The target is the Cys-tRNA(Pro)/Cys-tRNA(Cys) deacylase YbaK from Alphaproteobacteria.

Target sequence: MADVHERLIALFNEHGARYHVIEHEPEGRSEAISRIRGNHPSQAMKAIVVSVRGGGGGKRNALAVIPGDRRLDMKALLGVLGAQKGRFTTAEEAEMLSGCVMGAVPPFSFRKDLPLIVDNECTVNTKVVFNAGRLDRSVFIALEDYVAVAKPRFADISGS

Starting minibinder sequence: MSIEEEILALFYAGEYDKLEEAFNKLLDSDLSPSEKLEIVNNIQFEFIEEGKAHIFSSFYSQEEYEKLFDAVED

Backbone model:
């Protein structure tokens, strides 16, 4: 399988996105990585794979993205997906679905069966940052370039 | 102290060897499957946030998670 980090860089270059790569020590923890990168936690995008069922859709997965300083609202996410129950995936499931170890999953989906749902609070800053397919690589990117490349569905899926 | 709070206290204290027993106490409790799933999800989120998802998987298998998930009515 192609390296997710290299795939993202290629997409950003093809788009002409305004971004830069940050090399750092391996880190996937939400609070710690923001200190290492020197960003405000609200600029960070946390991508979390969830599994949901119900509502006539059967078992399905989604990639939920929330700001670094917020928590996922699973009930709200279920409403967005038209699902009745949900759980987080195991680390192994997340790796299979994303091609990345947990903590390195970027806020991008390359699968039609993995819809990308991004929290509206992720748009409060003009630049966003995330681990980009590797625990030792992050990308800072202009928000509007992120949106143009990732083409997410926006919803209110986080809380404090 | 709720069982959720008990489990999280063990996690934050680094007492990982006690987590399986505490989790079994939750799973064996009188709570509904839906209530158990909500608590498990809350706990798992904390493990994810701390970069400890591998520890969560070491004491609570995917098979056990799917069993609880299947028990919740939709």
């Amino acid at each position: 399988m192609a390296d997710v980090h290299e795939r993202l860089i290629a997409l950003f270059n093809e788009h002409g996105a305004r971004y830069h790569v940050i090399e750092h020590e391996p880190e996937g923890r939400s609070e710690a990585i923001s200190r290492i990168r020197g960003n405000h936690p609200s600029q960070a995008m946390k991508a979390i794979v969830v599994s949901v069922r119900g509502g006539g859709g059967g078992k399905r997965n989604a990639l939920a993205v929330i700001p670094g300083d917020r928590r996922l609202d699973m009930k709200a996410l279920l409403g967005v997906l038209g699902a009745q129950k949900g759980r987080f995936t195991t680390a192994e499931e997340a790796e299979m679905l994303s091609g990345c170890v947990m903590g390195a999953v970027p806020p991008f989906s390359f699968r039609k069966d993995l819809p990308l749902i991004v929290d509206n609070e992720c748009t409060v800053n003009t630049k966003v940052v995330f681990n980009a397919g590797r625990l030792d690589r992050s990308v800072f990117i202009a928000l509007e370039d992120y949106v143009a490349v990732a083409k997410p569905r926006f919803a209110d899926i986080s809380g404090s | 102290m709720s069982i959720e709070e008990e489990i999280l206290a063990l996690f934050y204290a680094g007492e990982y060897d006690k987590l399986e027993e505490a989790f079994n106490k939750l799973l064996d409790s009188d709570l509904s499957p839906s209530e158990k799933l909500e608590i498990v999800n809350n706990i798992q989120f904390e493990f994810i946030e701390e970069g400890k998802a591998h520890i969560f998987s070491s004491f609570y298998s995917q098979e056990e998670y799917e069993k609880l998930f299947d028990a919740v009515e939709d």

All structures and binding outcomes here are computed estimates, and none has been tested experimentally.

Q: The starting design is our first template, meaning the best design so far. Is it likely to gain or lose affinity with Q to V at position 44 and I to D at position 48?

A: It is predicted to lose a great deal. In the binder's third helix, Q44 and I48 both rest against target F88, and I48 also reaches target M102. V44 stays against F88 but cannot make glutamine's hydrogen bond to the target's T89 backbone, while D48 finds no lasting partner. A charge probably suits this greasy patch poorly, though either mutation could be responsible.

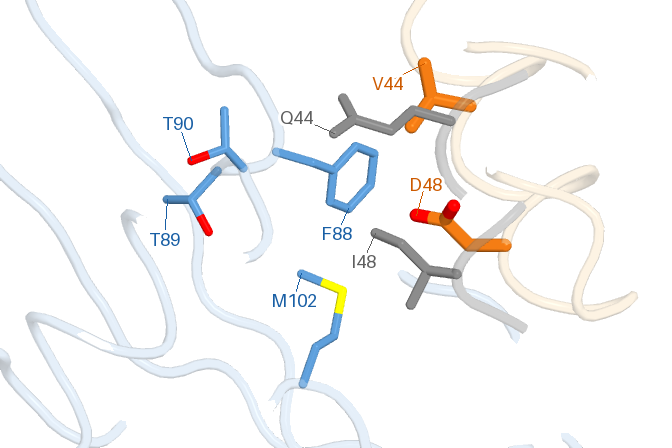
Q to V at position 44 and I to D at position 48, with old side chains gray, new ones orange, and target F88, T89, T90 and M102 blue. Dashes in these pictures mark polar contacts in a single prediction; a bond that most other predictions lack is treated as absent in the text.

Q: Does E to V at position 49 make the binder hold the target more tightly than the template does?

A: No, predicted binding is essentially unchanged, and the template stays. E49, in helix 3, forms a salt bridge with target K46 and a hydrogen bond to target S30. The valine variant instead bonds to S30 backbone to backbone, and binder F45 picks up target L72. The salt bridge appears replaceable.

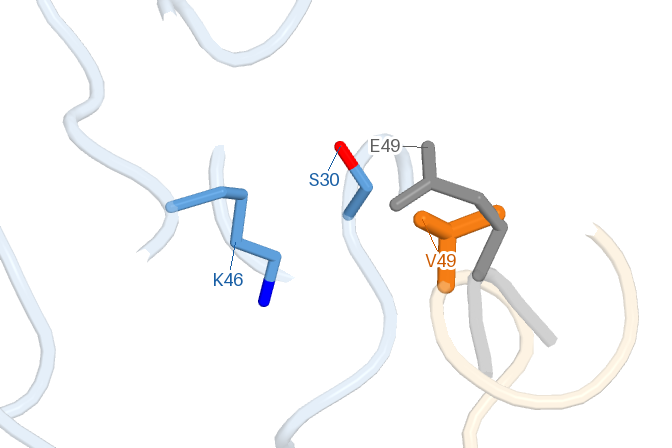
E to V at position 49, with target S30 and K46.

Q: Suppose the binder carries I to M at position 48 and E to Q at position 66. Does it become a poorer binder?

A: Yes, a poorer one, by prediction. M48 keeps target F88 but misses M102. In helix 5, E66 trades salt bridges with target R53, K59 and R87 for a hydrogen bond to R87, and the binder's tail rearranges its contacts around R53. Reduced packing and lost charge are both plausible costs.

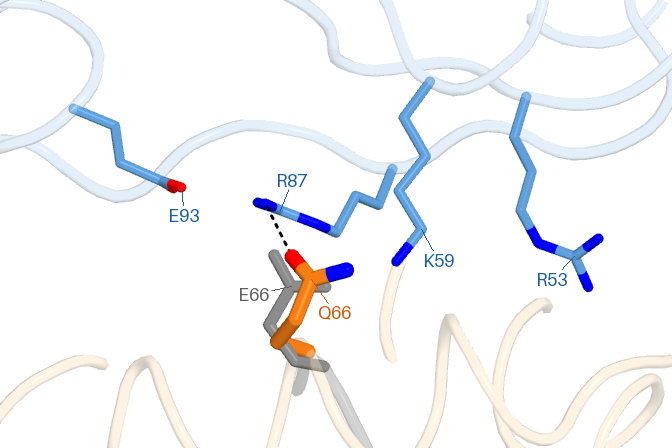
E to Q at position 66, with target R53, K59, R87 and E93.

Q: What's the binding outcome of V to W at position 72?

A: A predicted reduction. V72, in the binder's closing loop, lies against target K85 and hydrogen-bonds to it through the backbone. Tryptophan only grazes target Q84 and K85, perhaps because its large ring keeps the loop from settling close.

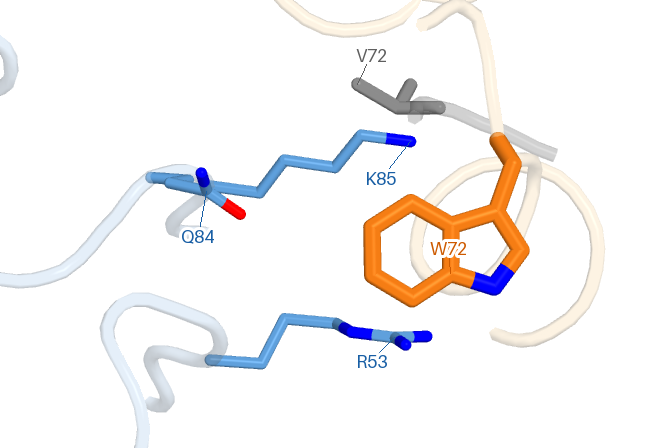
V to W at position 72, with the old binder overlaid on the new pose beside target R53, Q84 and K85.

Q: Might a variant with N to E at position 41 and E to N at position 66 bind more poorly?

A: Yes, much poorer binding is expected. N41, in helix 3, hydrogen-bonds to the target's G86 backbone and leans on F88. Glutamate lacks asparagine's donor group and only skims that stretch. N66 hydrogen-bonds to target R87 but gives up the salt bridges. This trial cannot separate the two effects.

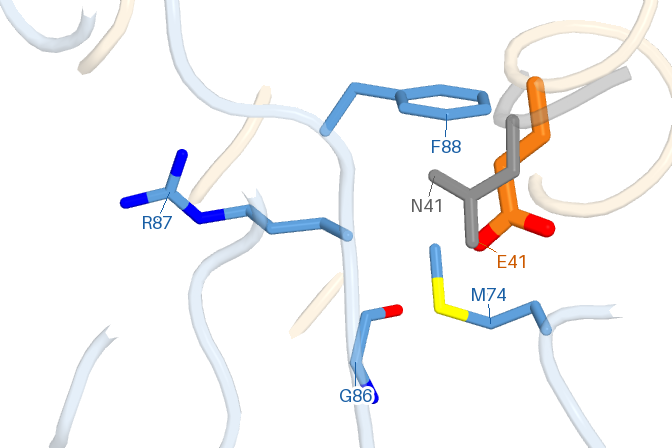
N to E at position 41, with target M74, G86, R87 and F88.

Q: True or false: a variant with F to D at position 69 and D to K at position 74 binds about as well as the template?

A: False; it is predicted to bind worse. The F69 ring, in helix 5, spreads across target V52, R53, K85, G86 and R87. Aspartate touches R53 and pairs with the charge of R87, but covers less surface. At the binder's tip, K74 loses the contacts D74 makes with target G54 and Q84, possibly because lysine is unwelcome in such basic surroundings.

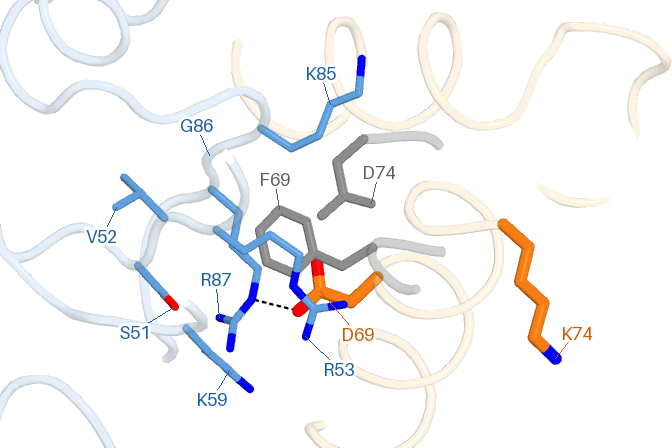
F to D at position 69 and D to K at position 74, with target V52, R53, K85, G86 and R87.

Q: Is affinity likely to rise or fall with E to L at position 46 and E to Q at position 66?

A: It is predicted to fall sharply. Binder E46, in helix 3, pairs with target R71, and E66 pairs with target R53, K59 and R87. Neutralizing both plausibly weakens the attraction, but the variant cannot be placed reliably on the target, so its contacts are unknown.

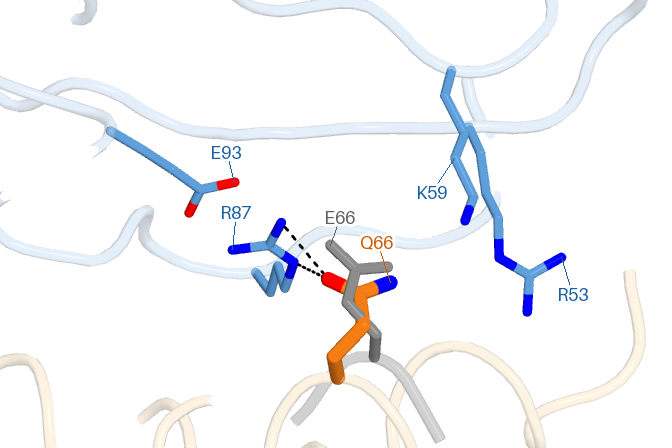
E to Q at position 66, with target R53, K59, R87 and E93.

Q: Does G to M at position 51 give tighter binding than the template?

A: No; modelled binding is far weaker. G51 sits in the loop after helix 3 and only brushes target R29. The variant's placement is uncertain, so contacts do not explain the loss. Glycine can adopt backbone angles that strain other residues, and this turn may need them.

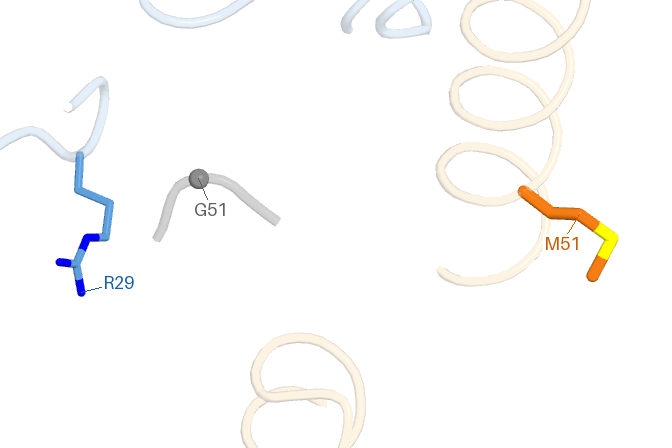
G to M at position 51, with the variant overlaid on the earlier design's pose near target R29.

Q: Suppose we make E to F at position 46. Is the result a poorer binder?

A: Yes, it is predicted to be poorer. Phenylalanine still lies against target R71, but the salt bridge is gone. Because this mutation comes alone, it suggests that an opposite charge serves R71 better than a ring does.

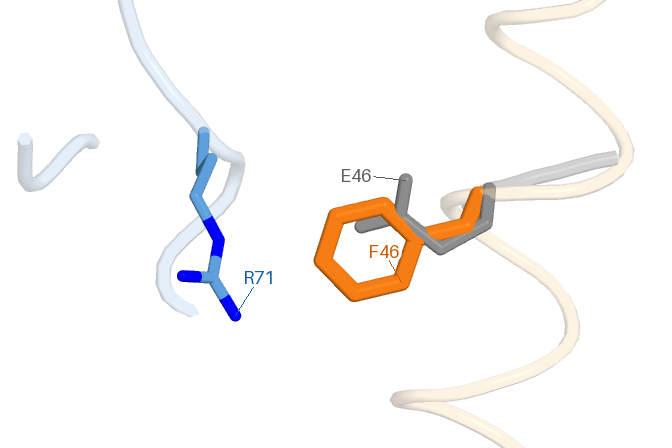
E to F at position 46, with target R71.

Q: What happens to binding with L to K at position 37 and F to V at position 45?

A: A large predicted reduction. Both sit in helix 3, where L37 hardly meets target G86 but F45 nestles among target I48, I66, R71 and F88. Valine is probably too small to fill that space. However, no dependable bound structure emerges, and the new lysine may share the blame.

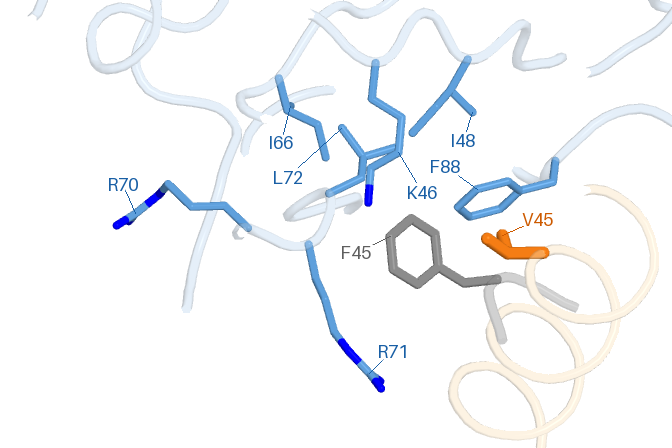
F to V at position 45, with target I48, I66, R71, L72 and F88.

Q: Might I to V at position 48 be expected to weaken binding?

A: Yes, poorer binding is expected. One carbon shorter, valine loses target F88 and scarcely reaches M102. Other contacts slip too: binder Q44 lets go of target T89, F45 of target I66, and E66 of target K59. Being hydrophobic is apparently not enough here without isoleucine's reach.

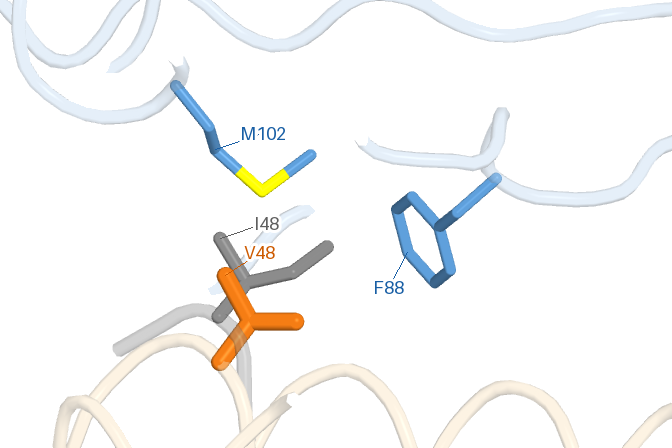
I to V at position 48, with target F88 and M102.

Q: True or false: A to L at position 53 with D to E at position 70 leaves binding about equal to the template's?

A: True, the two are predicted to bind about equally, and neither mutation is kept. Position 53, in helix 4, still touches target M102, and position 70, in helix 5, still pairs with target R53. Each mutation preserves its chemical character, which may explain the tolerance, although some contacts elsewhere drop out, including binder I48 with target M102.

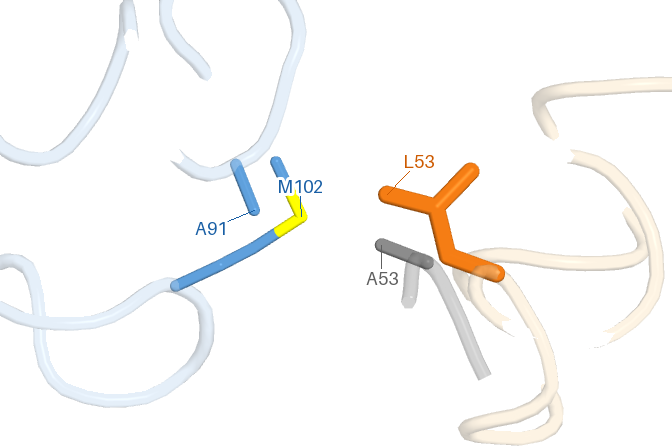
A to L at position 53, with target A91 and M102.

Q: Is the binder likely to gain or lose affinity with F to H at position 69 and V to Y at position 72?

A: It is predicted to lose affinity. Histidine covers the same target residues as F69 and hydrogen-bonds to target R53, whereas tyrosine loses valine's hold on target K85. That echoes the tryptophan trial and suggests that large rings fit position 72 badly, though the more polar H69 may contribute.

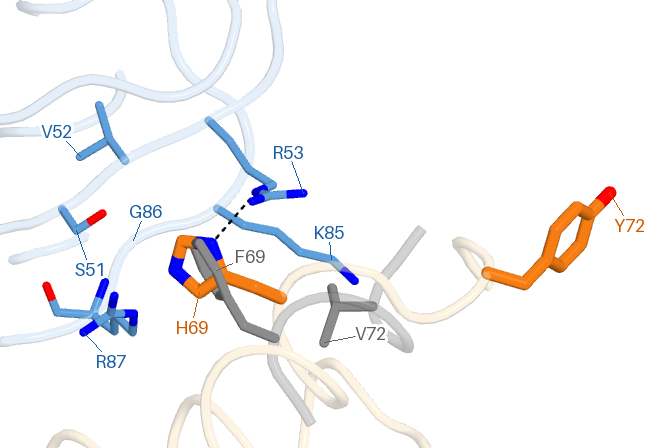
F to H at position 69 and V to Y at position 72, with target V52, R53, K85, G86 and R87.

Q: Does a variant with E to M at position 49 and Q to A at position 62 bind more tightly than the template?

A: Yes, it is predicted to bind far more tightly, and it becomes the new template. M49 exchanges the salt bridge with target K46 for a backbone-to-backbone hydrogen bond with target S30. In helix 5, A62 rests against target E93, where glutamine makes a hydrogen bond. Elsewhere, binder N41 gains target R87, F45 gains target L72, and Y65 hydrogen-bonds to the target's F88 backbone.

The interface may be seating better as a whole, but neither mutation can claim the credit alone. Valine at position 49 brings the same S30 and L72 contacts without a predicted benefit, so those seem insufficient to explain the gain.

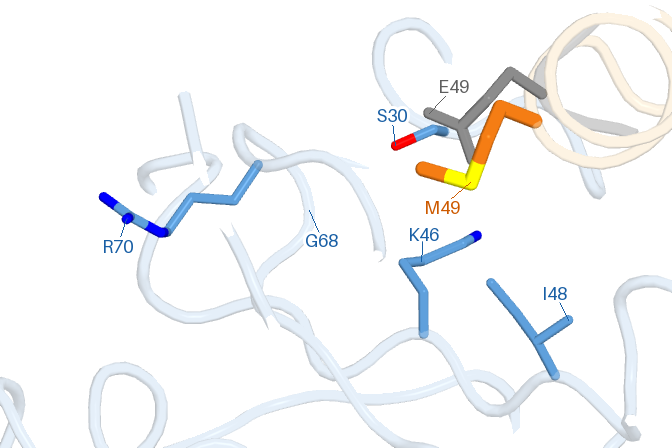
E to M at position 49, with target S30, K46, I48, G68 and R70.

Q: Suppose this new template carries E to N at position 50. Does it become a poorer binder?

A: Yes, the prediction is for a poorer one. At the end of helix 3, both residues make only glancing contact with target R29, so local contacts explain little. Glutamate may offer longer-range attraction to that arginine. Farther off, binder N41 and Y65 lose their packing against target R87 and F88, respectively.

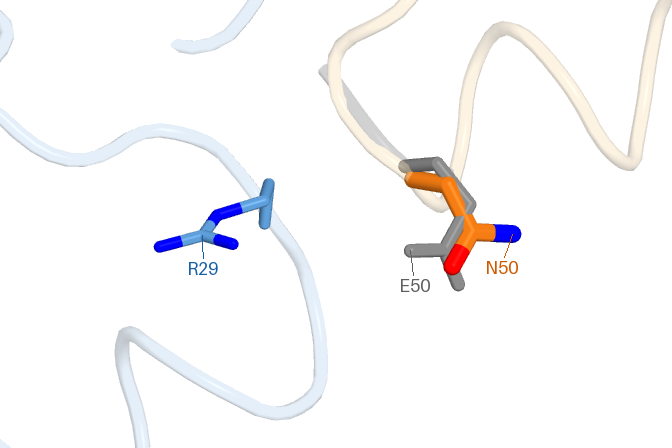
E to N at position 50, with target R29.

Q: What does I to Y at position 48 do to binding?

A: It brings a large predicted reduction. In this template, binder I48 fits against the target's I48, F88 and M102. Tyrosine retains only M102 of these, while adding a hydrogen bond to the target's T89 backbone. Binder F45, A53 and Y65 also lose packing, as though the bulky ring unseats its neighbours.

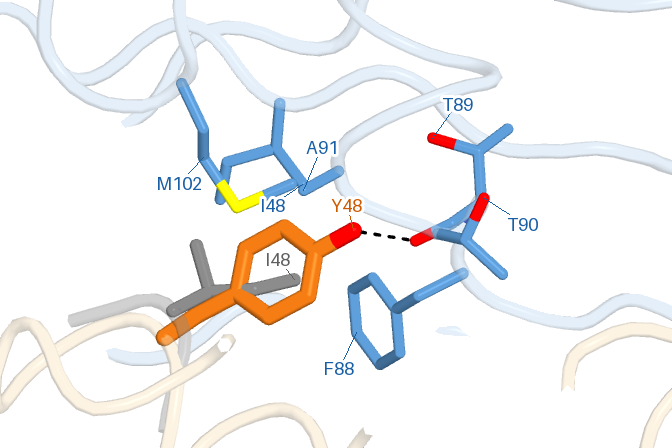
I to Y at position 48, with target I48, F88, T89 and M102.

Q: Might F to L at position 69 make the binder hold the target more poorly?

A: No; it is expected to bind better, and the mutation joins the template. Leucine keeps contact with target R53, K85, G86 and R87, along with the backbone hydrogen bond to K85. It loses target V52, while binder D70 loses its salt bridge and N41 its contact with R87. The contacts therefore do not explain the gain, though a smaller hydrophobic side chain may sit more comfortably.

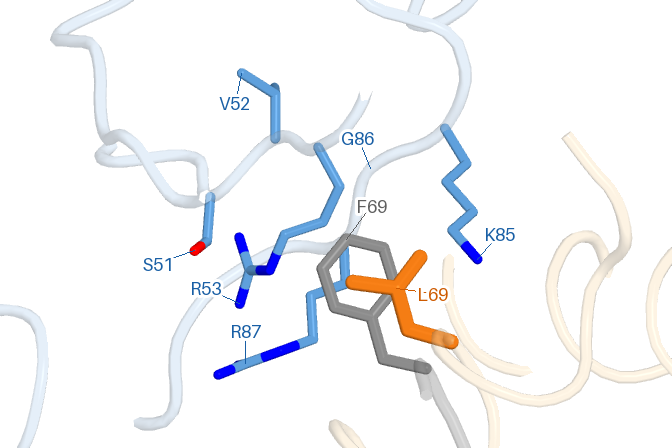
F to L at position 69, with target V52, R53, K85, G86 and R87.

Q: True or false: a variant with I to E at position 48 and Y to F at position 65 binds about as well as the template?

A: False; it is predicted to bind far worse. E48 brings a charge up against target M102 and loses F88. In helix 5, F65 keeps target R87 but lacks tyrosine's hydroxyl, and both the hydrogen bond and the packing with F88 disappear. Either mutation could matter, and new contacts, such as binder H54 with target A91, apparently do not compensate.

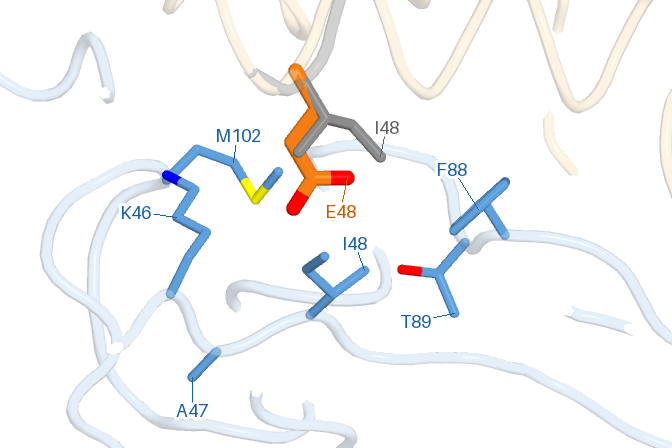
I to E at position 48, with target K46, I48, F88, T89 and M102.

The best design overall carries E to M at position 49, Q to A at position 62 and F to L at position 69. It is predicted to bind far better than the start, and its interface is modelled with confidence.

Final sequence: MSIEEEILALFYAGEYDKLEEAFNKLLDSDLSPSEKLEIVNNIQFEFIMEGKAHIFSSFYSAEEYEKLLDAVED

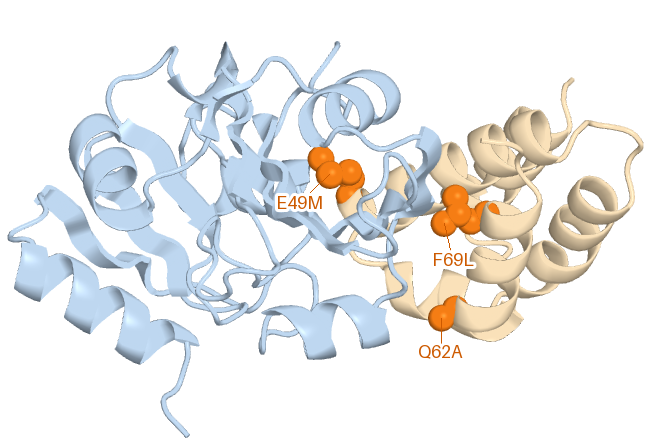
The whole final complex, with the target pale blue, the binder pale orange and the side chains that differ from the start as orange spheres.

So what does this target want? The predictions favor a closely fitted hydrophobic centre around target F88. Binder F45 supplies a large ring there, although its only replacement comes paired with another mutation. Position 48 does best as isoleucine: valine and tyrosine each fare worse alone, as do paired variants carrying methionine or an acid. Around this centre, binder N41, Q44 and Y65 offer polar groups that hydrogen-bond to the target's backbone.

The predictions also favor acids facing the target's arginines, with binder E46 at R71, E66 at R53 and R87, and perhaps E50 near R29. The evidence for E66 comes only from paired mutations. Position 49 can do without its charge, and methionine there together with alanine at 62 gives the largest predicted gain.

Toward the tail, the favored side chains are moderately sized and hydrophobic, with leucine at 69 and valine at 72 against target K85. The predictions argue against large rings at 48 or 72, neutralizing the acids at 46, 50 or 66, and putting a bulky residue in place of the loop glycine at 51.